# Fitting a minibinder to an Aquimarina DUF2059 protein

The target is a DUF2059 domain-containing protein from Aquimarina, possibly just one domain of it. Its site is largely helical and mixes hydrophobic and polar side chains.

Target sequence: MKNRFIGLVLFFIISLQSIAQQPTLTESVTQYLNINGTTEQYEHAVSSLLVMLKQQYASKNVPDTVWDELSQHKPTAINQIKAMLVSAYRSHFDQVEINDMIDFYKTPTGQQMIKDQTKLTQEDRDKMSFFYNSPTGKKILDESDALNKSVSEISENWSRGLYKSMTALLAEKGYVL

Starting 67-residue, two-helix binder: EEEEEEEDDDESRFRKVRKFFAVVVLYILYRQIKDQLLILEARGGADPEKVKKAIKIFRLLFSFLQD

Here is the predicted structure of the unmutated complex.
């Protein structure tokens, strides 16, 4: 009896350690945002914002070294939006669903959708059909309106904050519109 | 005189901020529309040729705003 009780306790402890070694939902969503093209999309958005800000300040003779310095804030801005998006995704998807989404986007088909959807082959379309008709695929569609609204609101707030922080940095250096 | 200059500057700043914000919104909106159209196609709810055309139109609109 004692040996079997000890075996059950050890099995339970080992099972808990296996659960603790799995990536958290936050870590998994972060990985998903990196592989589904979202991180790159916001990197392009920050670069576009900096180009437009440079145009807005054209008459102020801001040195290129100042623009290079502002560009060094890009990683911080990207980490901020990713953390906000992780919170939104966690409210819509569980670990199994995020794992399924990661597995799909890691495939050549998933990457081709991001890179250039005009080059999707019939084999690609068949793999997309299989994924998006799965339970996880149905969940993505069912949640898409609410998630898209949240992403849009998050992105709007983030871009306003980014504009304010960039113009504040310029003002600290003596450049105001 | 000073108030007039501030009002003109404020209107110019609002326009620049609005254009700045529109670029971010268009990046996000383009991706959302593309993803929704591809999902609808994948589930059999849309003609692949119409989806391809729609995505191309939205991509061109986004590119125009970058210029």

All structures and binding effects here are computed, not measured. Each variant is compared with the parent, the best design so far. Replacements are always in the binder, and target residues are identified as such.

## 1. K16N/Y27H

In the first helix, K16 touches target Q56, and Y27 makes a backbone hydrogen bond to target Q41. What do two smaller side chains do?

Predicted affinity increases, and this variant becomes the parent. Both contacts persist, while H27 adds target H44 and A45. The smaller ring may fit better, though N16 could also contribute.

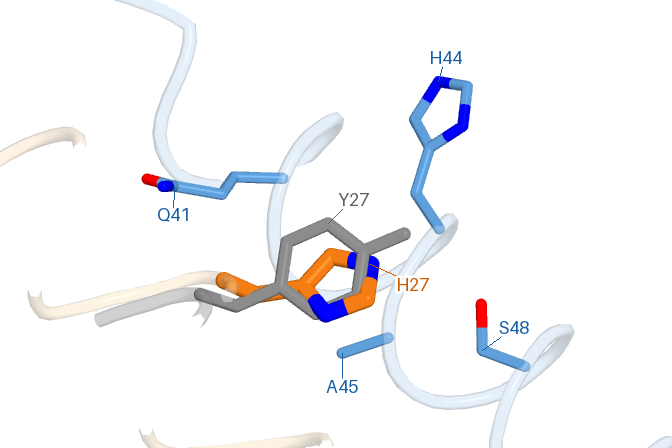
Y27H near target Q41, H44 and A45, with the old side chain gray, the new one orange and target residues blue. Each close-up shows one of several predicted models, with close polar atoms joined by dashes; only those that persist from model to model count as bonds in the text.

## 2. F20L/V24F

F20 lies against target L49, M52 and Y163, and V24 against target L49, S155, W158 and S159. Can the aromatic ring move one turn along?

The variant is predicted to bind much more weakly. L20 keeps those partners, but F24 trades target L49 and S155 for Y42 and A45. Crowding at 24 is plausible, although neither replacement is tested alone.

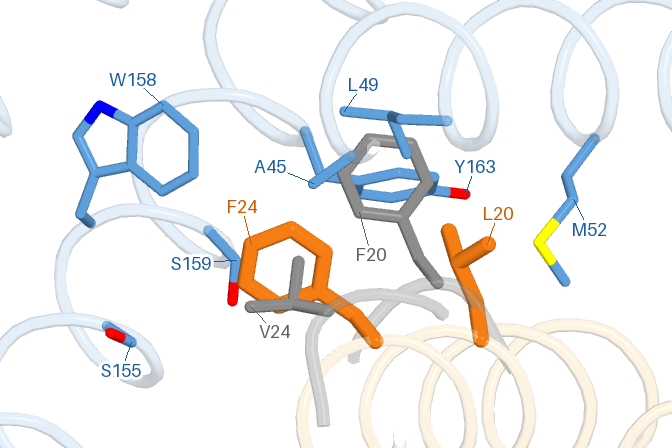
F20L/V24F among target L49, M52, W158 and Y163.

## 3. F21I

F21 rests against target E156. How does a branched aliphatic side chain compare?

Predicted affinity increases, and I21 is carried forward. It touches target E156 and R160, while neighboring F20 gains target S159 and L162. Removing the ring probably lets the helix settle more snugly.

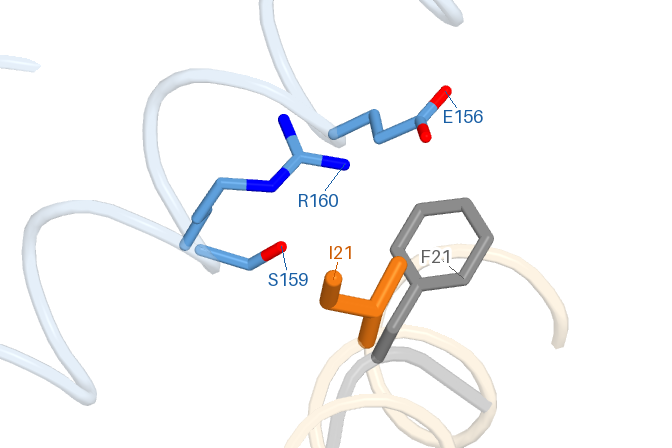
F21I beside target E156, S159 and R160.

## 4. E41M

Binder E41 only grazes target R125. Would methionine do more?

Predicted affinity is essentially unchanged, so E41 stays. M41 contacts target R125 and M128, but L38 loses target M128, so the gain and loss may cancel.

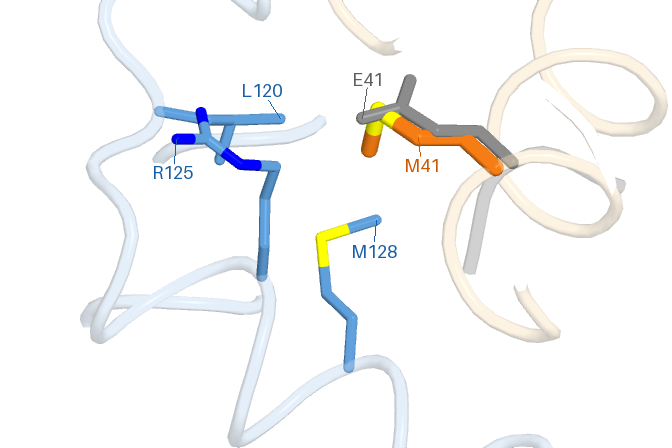
E41M near target R125 and M128.

## 5. N16T/R31Q

N16 touches target Q56, while R31 contacts target Q41 and hydrogen-bonds to the backbone of target N36. What follows from changing both?

Predicted binding is about the same, and the parent stands. T16 adds target Y163, and Q31 hydrogen-bonds to target Q41 instead. One polar link may substitute for the other.

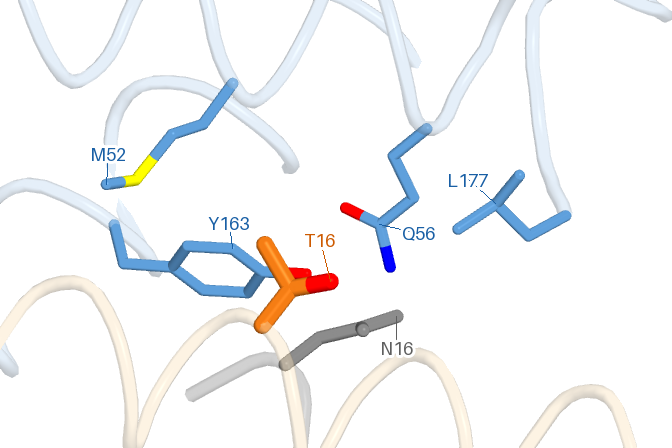
N16T near target Q56 and Y163.

## 6. V24S/I55Q

V24 meets target S155, W158 and S159, and I55, in the second helix, meets target Q117. Can both positions turn polar?

Predicted affinity decreases. S24 merely brushes target S159, Q55 has no lasting contact, and Q32 loses its hydrogen bonds to the target. Lost hydrophobic packing at either position could be responsible.

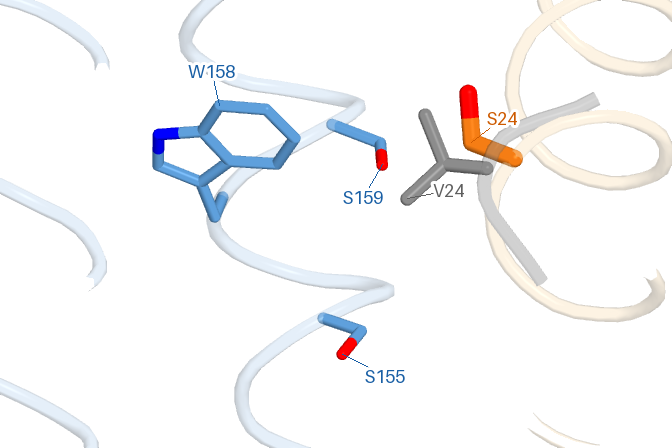
V24S facing target S155, W158 and S159.

## 7. Q32K/K34Y

Q32 hydrogen-bonds to target S152 and the backbone of target N148, and K34 to the backbone of target M113. How do lysine and tyrosine fare?

Predicted affinity decreases sharply. Y34 keeps its bond and adds target Q117, whereas K32 touches target N148 but loses both bonds. Glutamine's amide both donates and accepts hydrogen bonds, while lysine only donates, making 32 the likelier culprit.

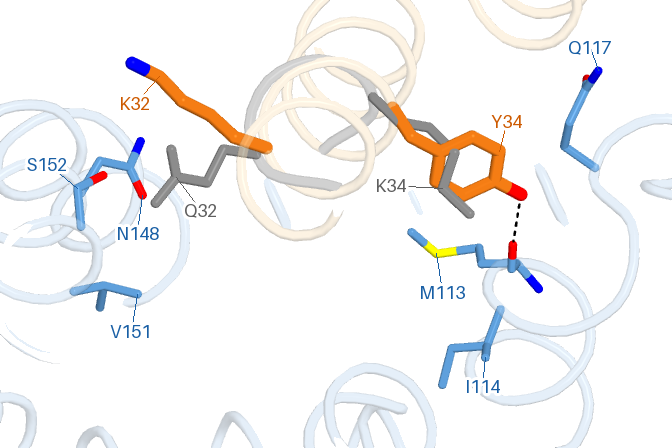
Q32K/K34Y with target M113, Q117, N148 and S152.

## 8. F20M/I55V

F20 now contacts target L49, M52, S159, L162 and Y163, and I55 touches target Q117. Are other hydrophobic residues equivalent?

This variant is predicted to bind far more weakly. M20 gains target L53 but loses S159 and L162, while V55 still reaches target Q117. A poorer fit at 20 is possible, but shortening 55 may also matter.

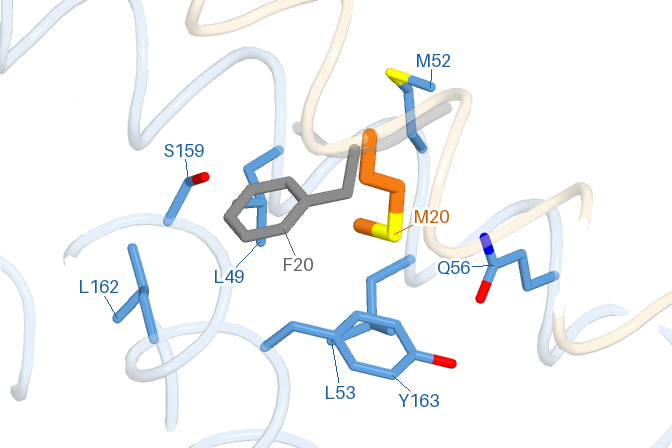
F20M among target L49, M52, L53 and Y163.

## 9. F20V/I21L

F20 spans two target helices, and I21 touches target E156 and R160. What happens with valine and leucine here?

Predicted affinity hardly moves, and the parent is kept. V20 retains only target L49 and Y163, while L21 meets target S159 and R160. The contacts do not explain this tolerance, but it suggests that a ring at 20 is not essential.

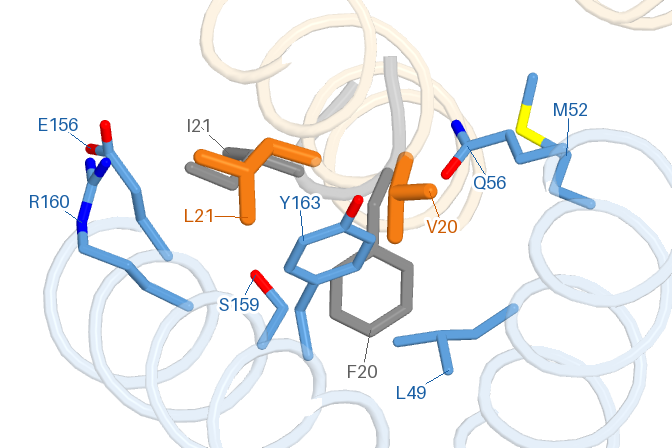
F20V/I21L near target L49, S159, R160 and Y163.

## 10. K19Y/A42I

K19 skims target M52 and Q56. A42 sits against target M128 and Y132, with a backbone hydrogen bond to target S129. What does added bulk do?

Predicted affinity decreases steeply. Y19 contacts target M52, while I42 gains target R125 but loses Y132 and the hydrogen bond. Isoleucine may be too large for this close approach, though Y19 could share the blame.

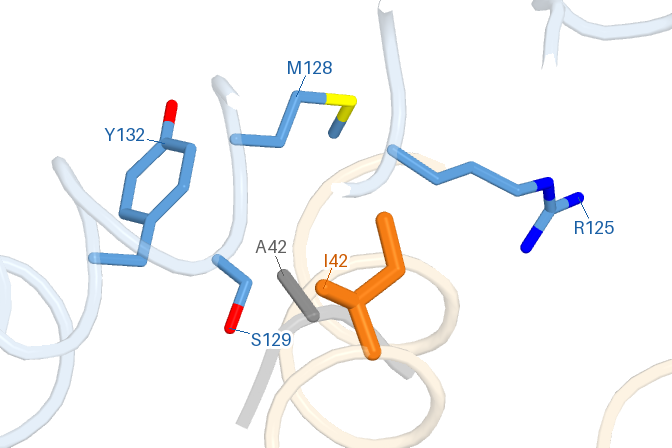
A42I beside target R125, M128, S129 and Y132.

## 11. A42W

A42 nestles by target M128, S129 and Y132. How does tryptophan behave as the only replacement?

The variant is predicted to bind more weakly. W42 reaches target L141 but loses M128 and the bond to S129. I39 also loses target Y132, and R43 its bond to that residue's backbone. The large ring probably displaces its neighbors.

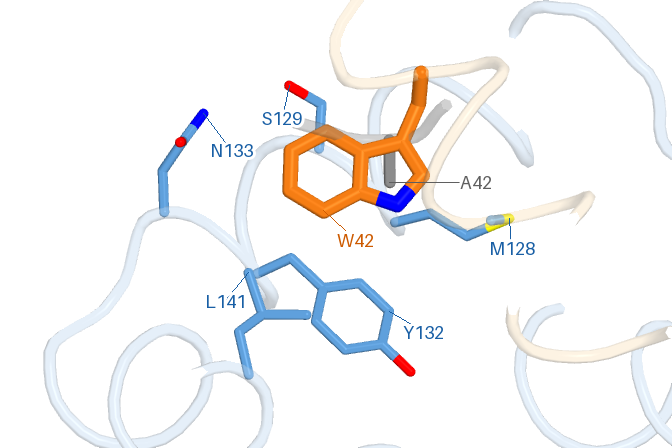
A42W among target M128, S129, Y132 and L141.

## 12. H27A/I28V

H27 makes a backbone hydrogen bond to target Q41, and I28 touches target Q41 and Y42. What comes of trimming both?

The variant is predicted to bind more tightly and becomes the parent. A27 keeps the bond, which needs no particular side chain, and V28 keeps target Y42. F20, I21 and V25 gain target A45, S159 and E156, respectively, suggesting that the trimmed helix seats better.

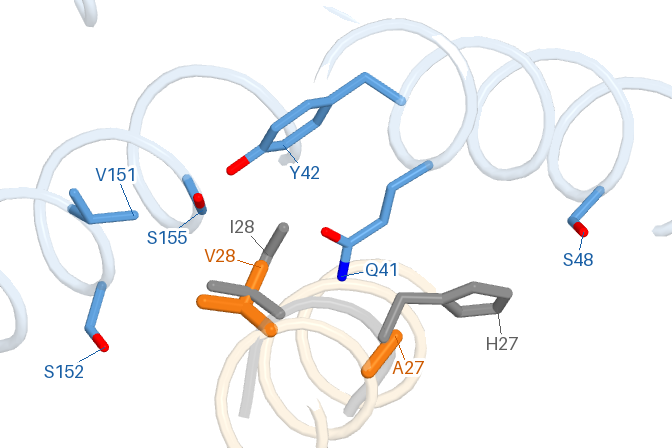
H27A/I28V near target Q41 and Y42.

## 13. D9S

D9, near the start of the first helix, has no persistent target contact. Does removing its charge matter?

Predicted affinity stays level, and D9 is retained. S9 only brushes target L177, so the position appears peripheral.

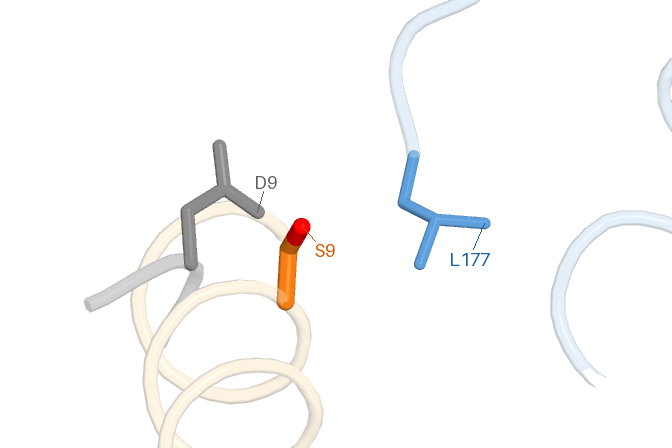
D9S near target L177.

## 14. V17R/G44N

V17 touches target R160 and Y163, while G44, in the loop, makes no lasting contact. What do larger polar residues bring?

Predicted affinity decreases. R17 keeps target Y163 but loses R160, perhaps through charge repulsion. N44 stays clear of the target, though replacing glycine could strain the loop.

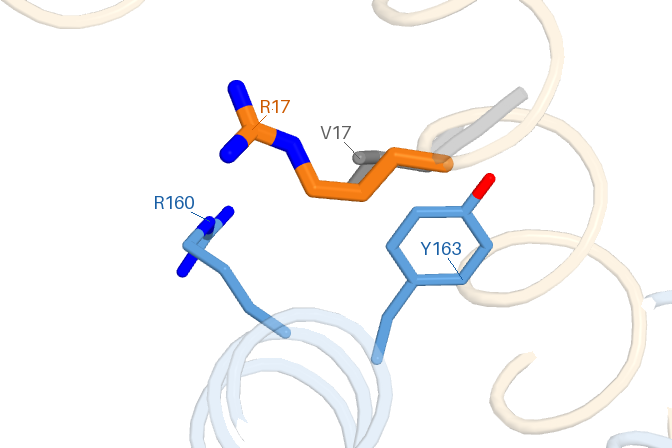
V17R beside target R160 and Y163.

## 15. K19I/I39L

K19 lies along target M52, and I39 against target Y132. How do isoleucine and leucine compare?

Much weaker binding is predicted. I19 loses steady contact, although L39 adds target M113. F20 loses target L162 and Y163, and Q32 its bond to target N148, so one or both replacements may shift the helix.

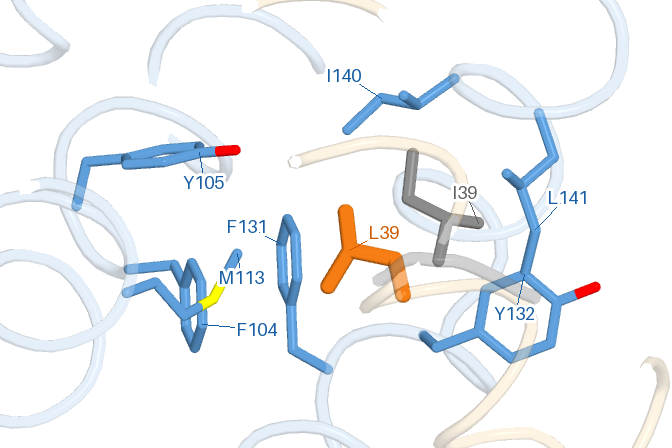
I39L among target M113, Y132, I140 and L141.

## 16. V25L/K34T

V25 touches target E156, while K34 now only grazes target M113, I114 and Q117. What if one grows and the other shrinks?

Predicted affinity is little changed, and the parent remains. L25 adds target S152 and S155, T34 skims target Q117, and V28 loses target Y42. Gains and losses may balance.

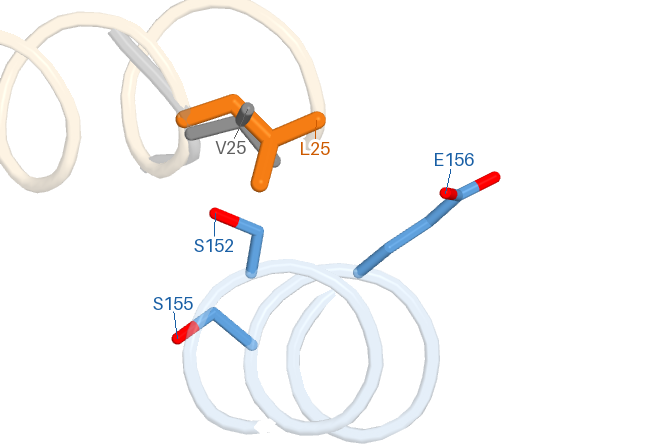
V25L facing target S152, S155 and E156.

## 17. L38V/I39L

L38 contacts target Q117, and I39 target Y132. Does the branching of these side chains matter?

Predicted affinity decreases, even though V38 adds target M113 and L39 adds target I140 and L141. The contacts do not account for this. Both variants containing L39 fare worse, which hints at a preference for isoleucine without isolating it.

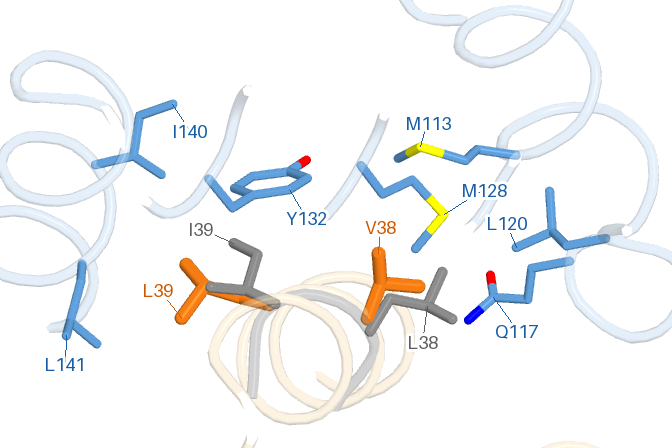
L38V/I39L near target M113, Q117, Y132 and L141.

## 18. R43Q/Q66A

R43 touches target Y132 and L141 and hydrogen-bonds to the backbone of target Y132. Q66 has no steady contact. What does shortening both do?

Predicted binding is similar, so neither replacement is kept. Q43 loses target L141 but preserves the bond, suggesting that the charge is dispensable. A66 remains outside the interface.

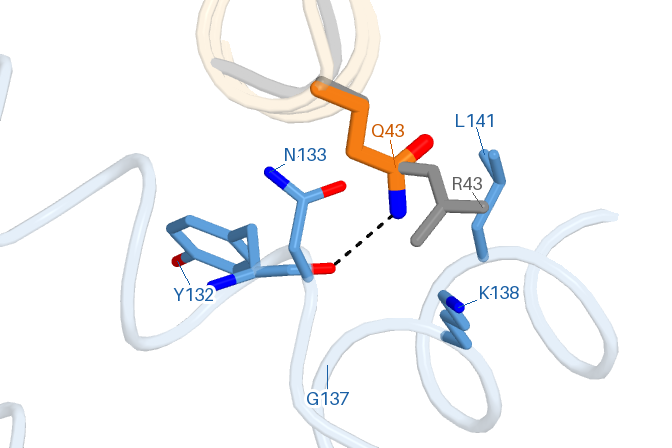
R43Q near target Y132 and L141.

## What this target wants

The best design is variant 12, which carries K16N/F21I/Y27A/I28V relative to the start and is predicted to bind much more tightly.

Final sequence: EEEEEEEDDDESRFRNVRKFIAVVVLAVLYRQIKDQLLILEARGGADPEKVKKAIKIFRLLFSFLQD

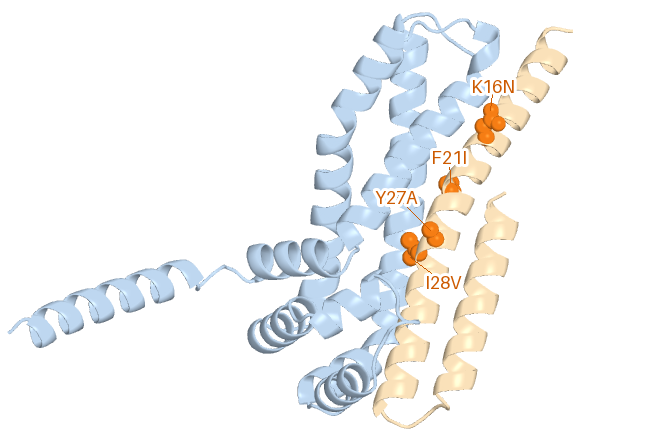
The final complex, with the target pale blue, the binder pale orange and side chains that differ from the start as orange spheres.

The binder's first helix carries most of the modelled interface. The predictions favor a hydrophobic face of V17, F20, I21, V24 and V28, running from target Y163 past L49 and W158 to Y42. Compact side chains suit 21, 27 and 28, while position 20 accepts valine in one pairing.

Farther along, they favor an amide at 32 for target N148 and S152, L38 and I55 against target Q117, I39 against target Y132, and a small residue at 42. Positions 31 and 43 supply hydrogen bonds and appear to accept arginine or glutamine.

The clearest thing to avoid is bulk at 42. Paired replacements also caution against phenylalanine or serine at 24, methionine at 20, lysine at 32, arginine at 17, leucine at 39, and changing K19 or I55. Throughout, the predictions favor a snug fit over extra contacts for their own sake.